# Reshaping a nanobody against a tetratricopeptide repeat protein

A glutamate juts from a helix of this Bacteroidota tetratricopeptide repeat protein, placing a negative charge beside a hydrophobic patch. The starting nanobody meets this surface with its CDR2 and CDR3 loops. All structures and binding effects here are computed, and none has been tested experimentally.

Target: MHTNFLTIMNQDRIQQLLQFVQEEPGEPFNVYALGMEYLAENPAQAQHYFERLLTDHPQYLPTYYHAAQLYVDLGNRPKAAELYDFGLMLAKQQGDQKTFDELNRAYRNFKDDEEEL

Starting binder: EVQLLESGGGEVQPGGSLRLSCAASGFSIDLAIMSWYRQAPGKQREWVSTIGRLGLTVYAESVKGRFTISRDNAKNTLYLQMSSLRAEDTAVYYCAKTRTFADAESEEDVDYWGQGTLVTVKP

This is the structural model for those sequences.
């Protein structure tokens, strides 16, 4: 049996980001980065930070892809669909075609998975 | 049985305020996407605002900054706070349970309608 290196090694970055959030509470990137740091190893904590983004920074477009995928992984397909739906509208309003295309492809795959059942 | 019952309509002067309520039964509004629509005399019914399960909101351009959609999940009640009212806001206002944000402007996604409450803005 091989023991892998423990890959939970972002504690210094998490502490730095927590300090940045305290110092710049109006900056959504730091909250988003916290959500991303937790995403693989602590999805409950990632959910907390993405939900904070939805409450405090609903116009912050990067949230929607990852939050929707997280709700898929958590088994809450209605909330995932809602986040794809809102994210597409927001990307269109902001003129962000690249994010729109990415979200649209993800949403189509999401719908196809539901229909195959 | 799903029911949506609007209240709070009435007559108001221009610049005035009203708060509409929609009591829902037969489902939990925190599990639904909820919308307000309105129909002025002689016009097609039009979408006003939508609130999602996660509290995300969207508004028609004609009401942005003047209307606020909200809900009280404990009371299972949807609200529309209207301020700075104008004559063109005169309409029957309908509460609706809808399926999506992207199609909120289309009535195709409405699962259930309320009976409506009349708002009249007078000179």
């Amino acid at each position: 049996m091989h023991t892998n290196f423990l890959t939970i090694m972002n504690q210094d970055r998490i502490q730095q980001l927590l300090q940045f959030v305290q110092e710049e509470p109006g900056e959504p990137f730091n909250v988003y980065a916290l959500g991303m740091e937790y995403l693989a190893e602590n999805p409950a904590q990632a959910q907390h930070y993405f939900e904070r983004l939805l409450t405090d920074h609903p116009q912050y477009l990067p949230t929607y892809y990852h939050a929707a995928q997280l709700y898929v992984d958590l088994g809450n397909r209605p909330k995932a669909a809602e986040l794809y739906d809102f994210g597409l509208m927001l990307a269109k309003q902001q003129g962000d075609q690249k994010t729109f295309d990415e979200l649209n492809r993800a949403y189509r795959n999401f719908k196809d998975d539901e229909e195959e059942l | 049985e799903v029911q949506l019952l609007e209240s709070g309509g009435g007559e108001v002067q221009p610049g005035g305020s009203l708060r509409l309520s929609c009591a829902a039964s037969g489902f939990s509004i925190d599990l639904a996407i909820m919308s307000w629509y309105r129909q002025a005399p002689g016009k097609q019914r039009e979408w006003v605002s939508t609130i999602g399960r996660l509290g995300l909101t969207v508004y028609a351009e004609s009401v942005k900054g003047r209307f606020t959609i909200s809900r009280d999940n404990a009371k299972n009640t949807l609200y529309l706070q209207m301020s700075s009212l104008r004559a063109e806001d005169t309409a029957v206002y309908y509460c609706a349970k809808t399926r999506t944000f992207a199609d909120a402007e289309s009535e195709e996604d409405v699962d259930y309608w309320g009976q409506g409450t009349l708002v009249t803005v007078k000179p």

Numbering is sequential along each chain, not by an antibody scheme. Every swap is made in the binder, on the running best.

## Serine in place of Leu54, isoleucine in place of Thr57

In CDR2, Leu54 rests against target Tyr71, Lys79 and Leu83, and its backbone hydrogen-bonds to that glutamate, Glu82. Binder Thr57 grazes target Phe86. This variant's predicted affinity is higher than the start's, so both swaps stay.

Ser54 adds a side-chain hydrogen bond to Glu82. The pose shifts, bringing framework Trp47 to target Met89 and the binder's Tyr59 backbone to target Gln93. A small hydroxyl may suit the carboxylate, but neither swap can be credited alone.

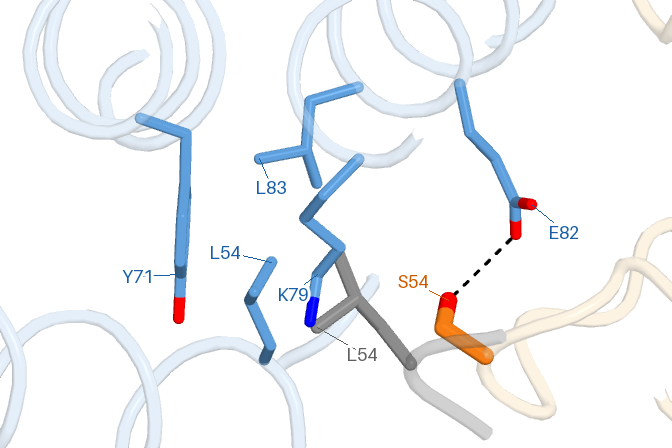
Serine (orange) in place of Leu54 (gray), with target Leu54, Tyr71, Lys79, Glu82 and Leu83 in blue. In every panel, a dashed line is a polar contact in that particular model; only those that persist from model to model count as bonds in the text.

## Leucine in place of Ala102

Ala102, in CDR3, hydrogen-bonds through its backbone to target Asp85 and Lys92. Following the swap, modelled binding is enhanced, and leucine is carried forward.

Leu102 keeps the Asp85 bond, loses the Lys92 bond and settles against target Leu88. Burying hydrophobic surface probably outweighs the losses, which include the binder's Trp47 and Tyr59 contacts.

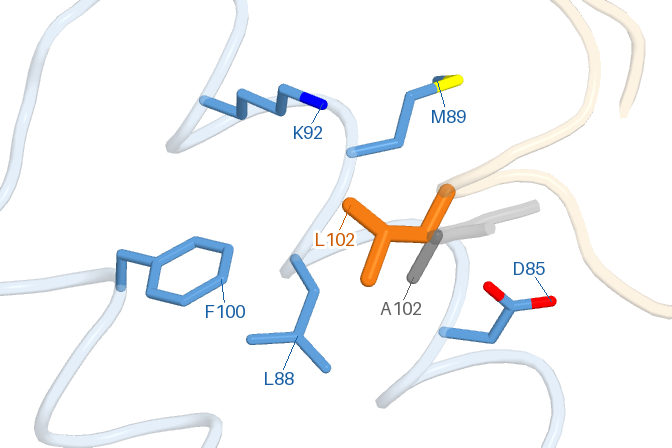
Leucine in place of Ala102, near target Asp85, Leu88 and Lys92.

## Threonine in place of Val58

CDR2's Val58 leans on target Met89. With threonine, the modelled complex seems about as tightly bound, and valine stays.

Thr58 touches target Phe86 as well as Met89. Threonine is shaped much like valine, which may explain the tie.

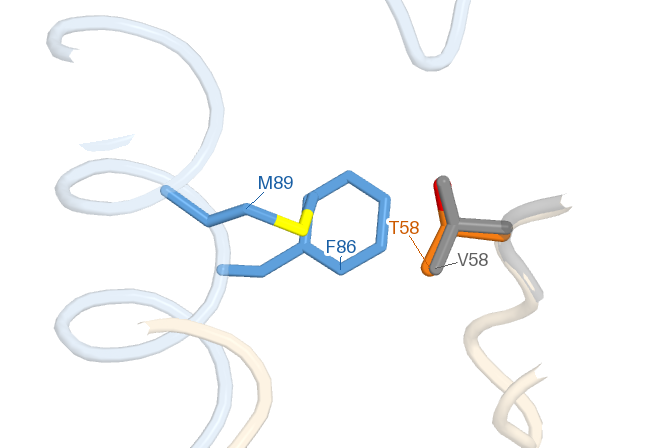
Threonine in place of Val58, beside target Phe86 and Met89.

## Serine in place of Gly52

Gly52, in CDR2, only brushes target Glu82. After this swap, the binder is expected to lose affinity relative to the running best, so glycine remains.

Ser52 hydrogen-bonds to Glu82, but binder Arg53 loses its backbone bond to that residue and Ser54 leaves target Lys79. Even a small side chain may disturb the loop's fit.

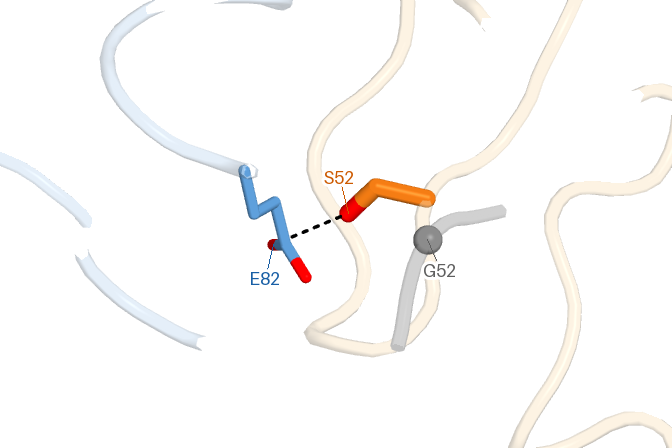
Serine in place of Gly52, next to target Glu82.

## Phenylalanine in place of Leu102

Leu102 lies against target Leu88, its backbone bonded to target Asp85. Predicted affinity worsens with phenylalanine, and leucine is retained.

The ring reaches target Leu88, Lys92 and Phe100, and the binder's Trp47 and Tyr59 contacts return. These gains do not explain the decline, though the ring may be too bulky to sit comfortably.

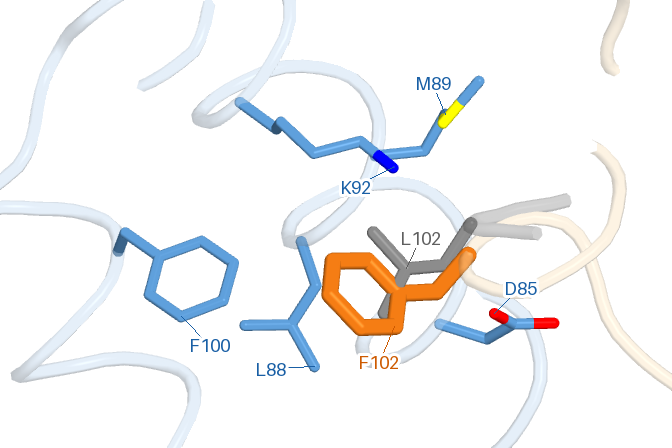
Phenylalanine in place of Leu102, with target Leu88, Lys92 and Phe100.

## Phenylalanine in place of Leu56

CDR2's Leu56 nestles against the target's Leu54 and Phe86. The variant has lower computed affinity than the running best and is set aside.

Phe56 keeps those partners and adds target Lys79, Glu82 and Leu83. It may crowd the charged residues that binder Ser54 engages. Touching more of a target need not mean fitting it better.

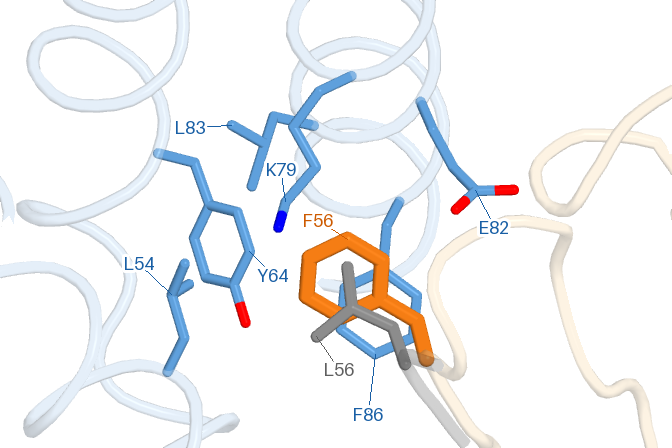
Phenylalanine in place of Leu56, among target Leu54, Lys79, Glu82, Leu83 and Phe86.

## Proline in place of Arg53

Arg53, in CDR2, holds target Glu82 through a salt bridge and a backbone hydrogen bond. Following the swap, predicted binding is enhanced, making this the running best.

Pro53 gives up both and simply rests against Glu82. The binder's Trp47 and Tyr59 contacts return, and Leu102 reaches target Phe100. Proline restricts the backbone and may hold the loop in a useful shape, while a salt bridge can be worth little when water competes for its charges.

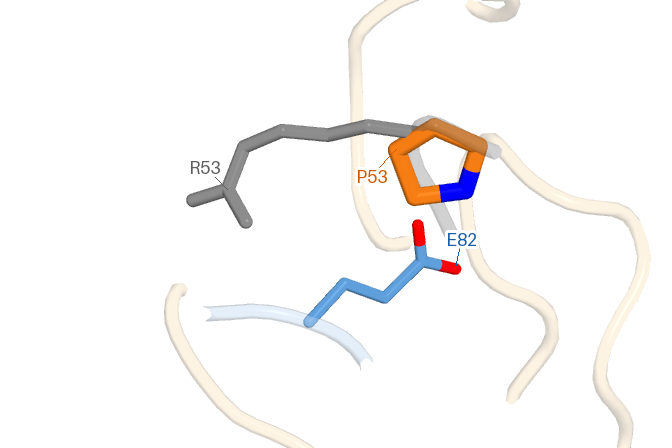
Proline in place of Arg53, beside target Glu82.

## Lysine in place of Arg99

CDR3's Arg99 scarcely reaches target Asp85. With lysine, the modelled complex seems about as tightly bound, so arginine stays.

Lys99 makes no lasting target contact. Keeping the same charge at the edge of the interface probably changes little.

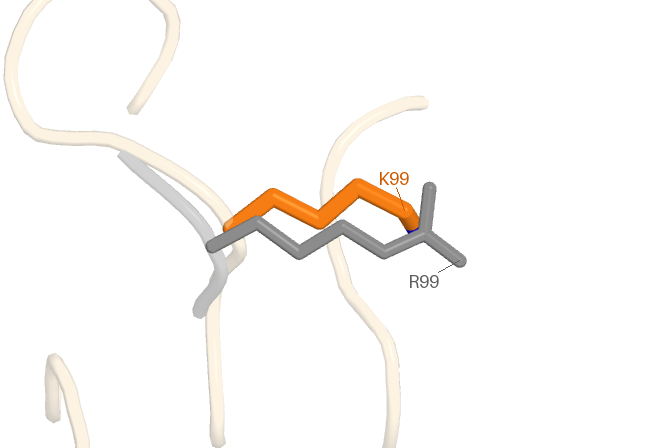
Lysine in place of Arg99, with no target residue close enough to draw.

## Glutamate in place of Gly52, isoleucine in place of Leu102

Gly52 skims target Glu82, while Leu102 engages target Asp85, Leu88 and Phe100. After these swaps, a large loss in affinity is predicted, and neither is kept.

No reliable bound arrangement emerges. Glutamate could crowd and repel Glu82, and isoleucine's branch near the backbone could disturb CDR3, but their effects cannot be separated.

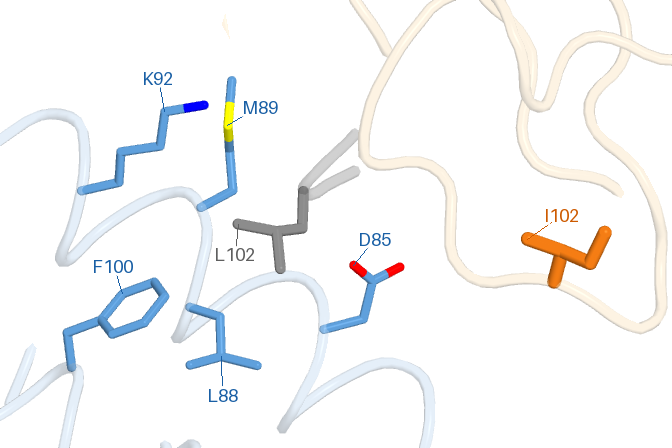
Isoleucine in place of Leu102, laid onto the earlier design's pose near target Asp85, Leu88 and Phe100.

## Phenylalanine in place of Leu56, histidine in place of Arg99

Leu56 now rests on target Phe86, and Arg99 grazes target Asp85. Computed affinity worsens, leaving the running best unchanged.

Phe56 spreads onto target Leu54, Tyr64, Glu82 and Leu83, while His99 finds no steady partner. Binder Asp103 gains a salt bridge to target Lys92, but Leu102 loses its backbone bond to Asp85. Phenylalanine's earlier showing makes it a suspect, though histidine may contribute.

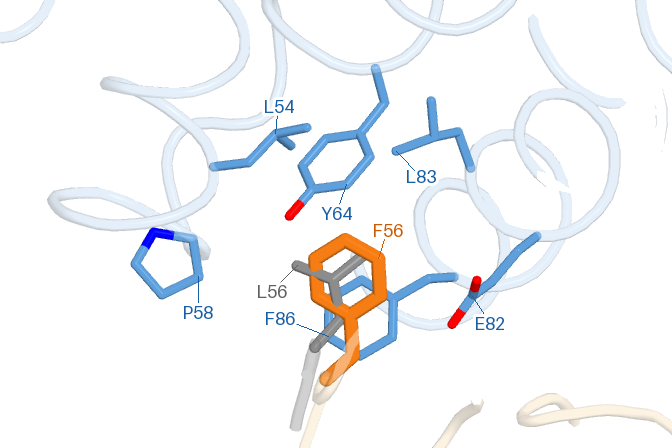
Phenylalanine in place of Leu56, among target Leu54, Tyr64, Glu82, Leu83 and Phe86.

## Serine in place of Gly52, beside Pro53

Gly52 still lightly touches target Glu82, but now has proline as its neighbor. This variant's predicted affinity is far lower than the running best's, so glycine stays.

Ser52 again hydrogen-bonds to Glu82, and binder Pro53 loses its contact there. A stiffer loop may be less able to accommodate the added side chain.

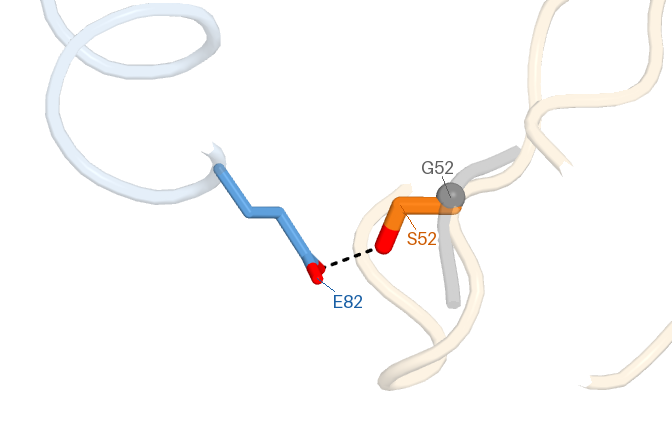
Serine in place of Gly52, with target Glu82.

## Leucine in place of Val58, threonine in place of Tyr59

Val58 meets target Met89, and the Tyr59 backbone bonds to target Gln93. Following these CDR2 swaps, modelled binding is reduced, and both are dropped.

Leu58 adds target Phe86 and Leu90, and Thr59 preserves the backbone bond, but binder Phe101 loses Met89. Leucine may displace that ring, or removing tyrosine may carry its own cost.

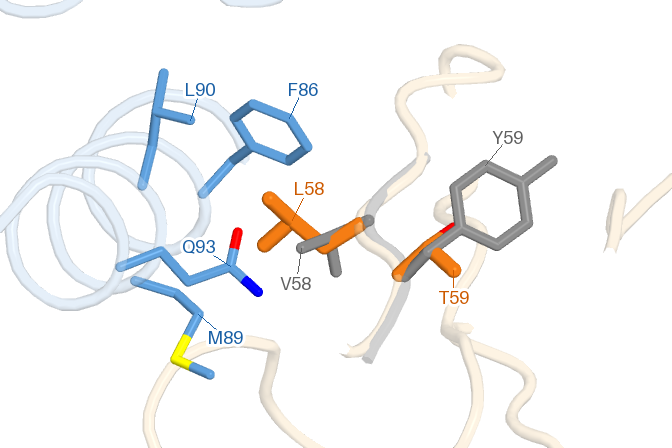
Leucine in place of Val58 and threonine in place of Tyr59, with target Phe86, Met89, Leu90 and Gln93.

## Arginine in place of Gly52

Gly52 makes only glancing contact with target Glu82. With arginine, the modelled complex seems far more loosely bound, and the swap is discarded.

The variant has no dependable pose. Since neutral and positive side chains both fare poorly here, the likely constraint is space or backbone shape rather than charge.

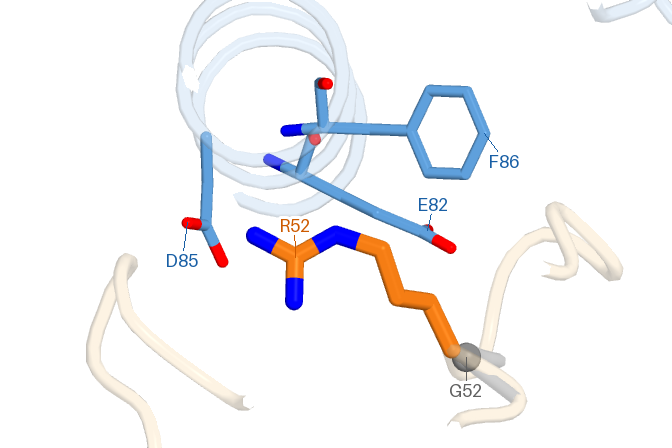
Arginine in place of Gly52, laid onto the earlier design's pose near target Glu82, Asp85 and Phe86.

## Threonine in place of Ser54

Ser54 touches target Lys79 and hydrogen-bonds to target Glu82 through both backbone and side chain. After the swap, the binder is expected to suffer a large loss in affinity, so serine remains.

Thr54 keeps these interactions, but binder Trp47, Tyr59 and Glu105 lose their links to target Met89, Gln93 and Lys92, respectively. The extra methyl group may tilt the binder, loosening the other end of the interface.

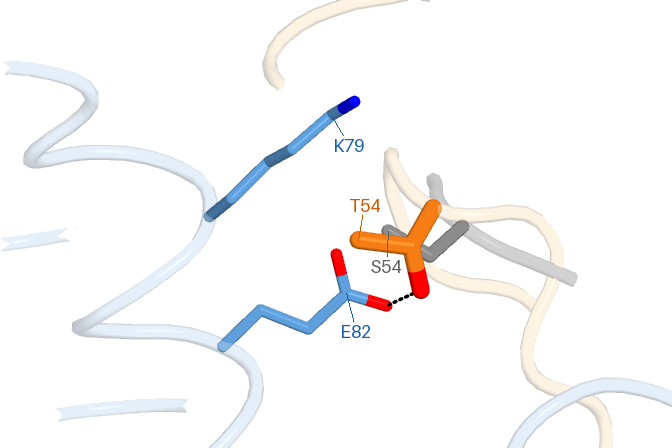
Threonine in place of Ser54, beside target Lys79 and Glu82.

## Arginine in place of Pro53, threonine in place of Ile57

Pro53 sits against target Glu82, and Ile57 brushes target Gln59 and Phe86. With both starting residues restored, predicted affinity worsens, and the running best stands.

Arg53 recovers its salt bridge and backbone bond to Glu82, while Thr57 just reaches Phe86. The result fits the idea that proline helps shape the loop, although position 57 may also matter.

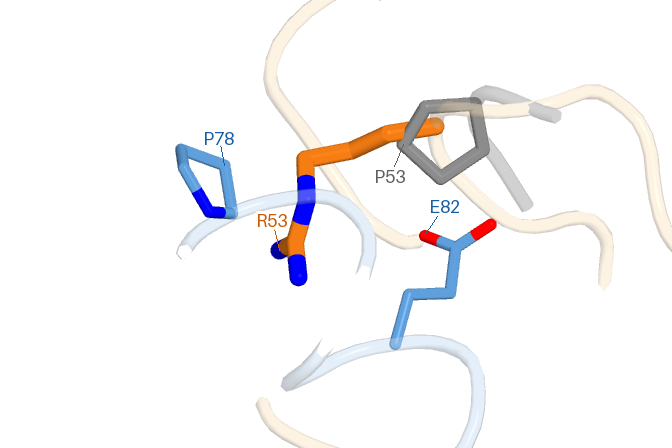
Arginine in place of Pro53, near target Pro78 and Glu82.

## Proline in place of Glu105

CDR3's Glu105 forms a salt bridge with target Lys92. The variant's computed affinity is far lower than the running best's, so glutamate is kept.

No trustworthy pose is found. Proline removes the charge and the backbone's hydrogen-bond donor while constraining the loop, and any of these could be responsible.

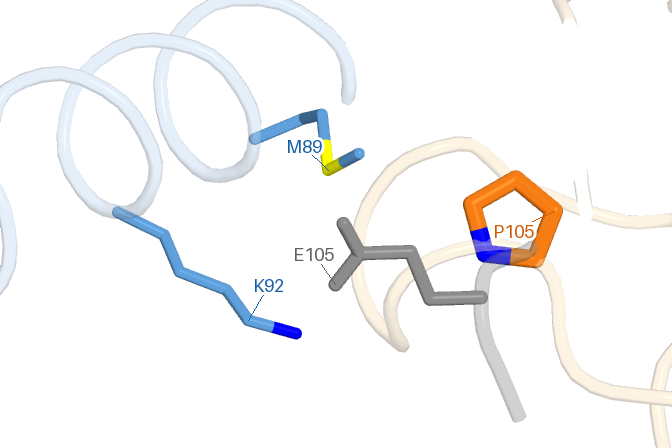
Proline in place of Glu105, laid onto the earlier design's pose beside target Met89 and Lys92.

## Serine in place of Thr100, histidine in place of Leu102

In CDR3, Thr100 leans on target Asp85. Leu102 bonds to Asp85 through its backbone and touches target Leu88 and Phe100. Following these swaps, predicted binding is enhanced, and both are adopted.

Ser100 only grazes Asp85. His102 keeps Leu88 and the backbone bond, trades target Phe100 for Met89, and adds a side-chain hydrogen bond to Asp85 and a backbone bond to target Lys92. Histidine's ability to both pack and hydrogen-bond may suit this mixed surface, but serine's share is unknown.

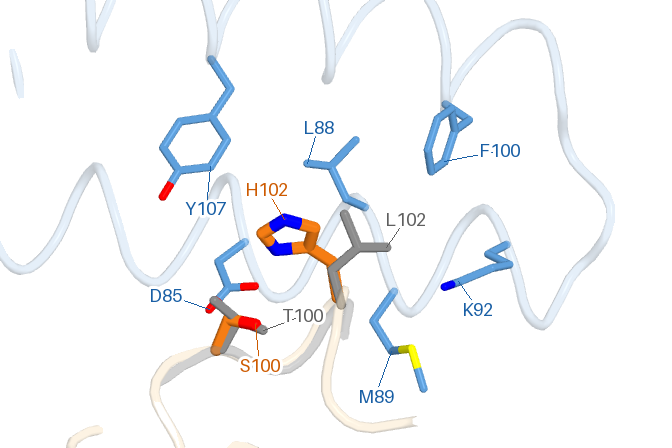
Serine in place of Thr100 and histidine in place of Leu102, with target Asp85, Leu88, Met89 and Lys92.

## The design with Pro53, Ser54, Ile57, Ser100 and His102

This last variant is the overall best. It is predicted to bind far better than the start, and its interface is modelled with confidence.

Final binder: EVQLLESGGGEVQPGGSLRLSCAASGFSIDLAIMSWYRQAPGKQREWVSTIGPSGLIVYAESVKGRFTISRDNAKNTLYLQMSSLRAEDTAVYYCAKTRSFHDAESEEDVDYWGQGTLVTVKP

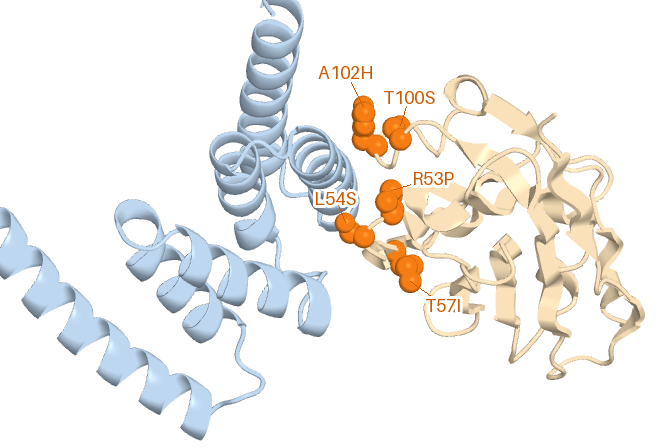
The whole final complex, with the target pale blue, the binder pale orange and side chains that differ from the start as orange spheres.

Around target Lys79 and Glu82, the predictions favor a compact CDR2: glycine at 52, proline at 53 and serine's small hydroxyl at 54. Over target Phe86 and Met89, they favor modest side chains, leucine at 56 and valine or threonine at 58, alongside the binder's Trp47 and Phe101 rings. The binder's Tyr59 backbone holds target Gln93.

In CDR3, the favored design bonds to target Asp85 through the backbone at 101 and 102, and pairs Glu105 with target Lys92. Position 102 does well with a medium-sized side chain against target Leu88, either leucine or, better, histidine together with Ser100.

The predictions argue against a side chain at binder position 52, threonine at 54, phenylalanine at 56 or 102, and proline at 105. On this target, they reward a close fit of the loops more than added bulk.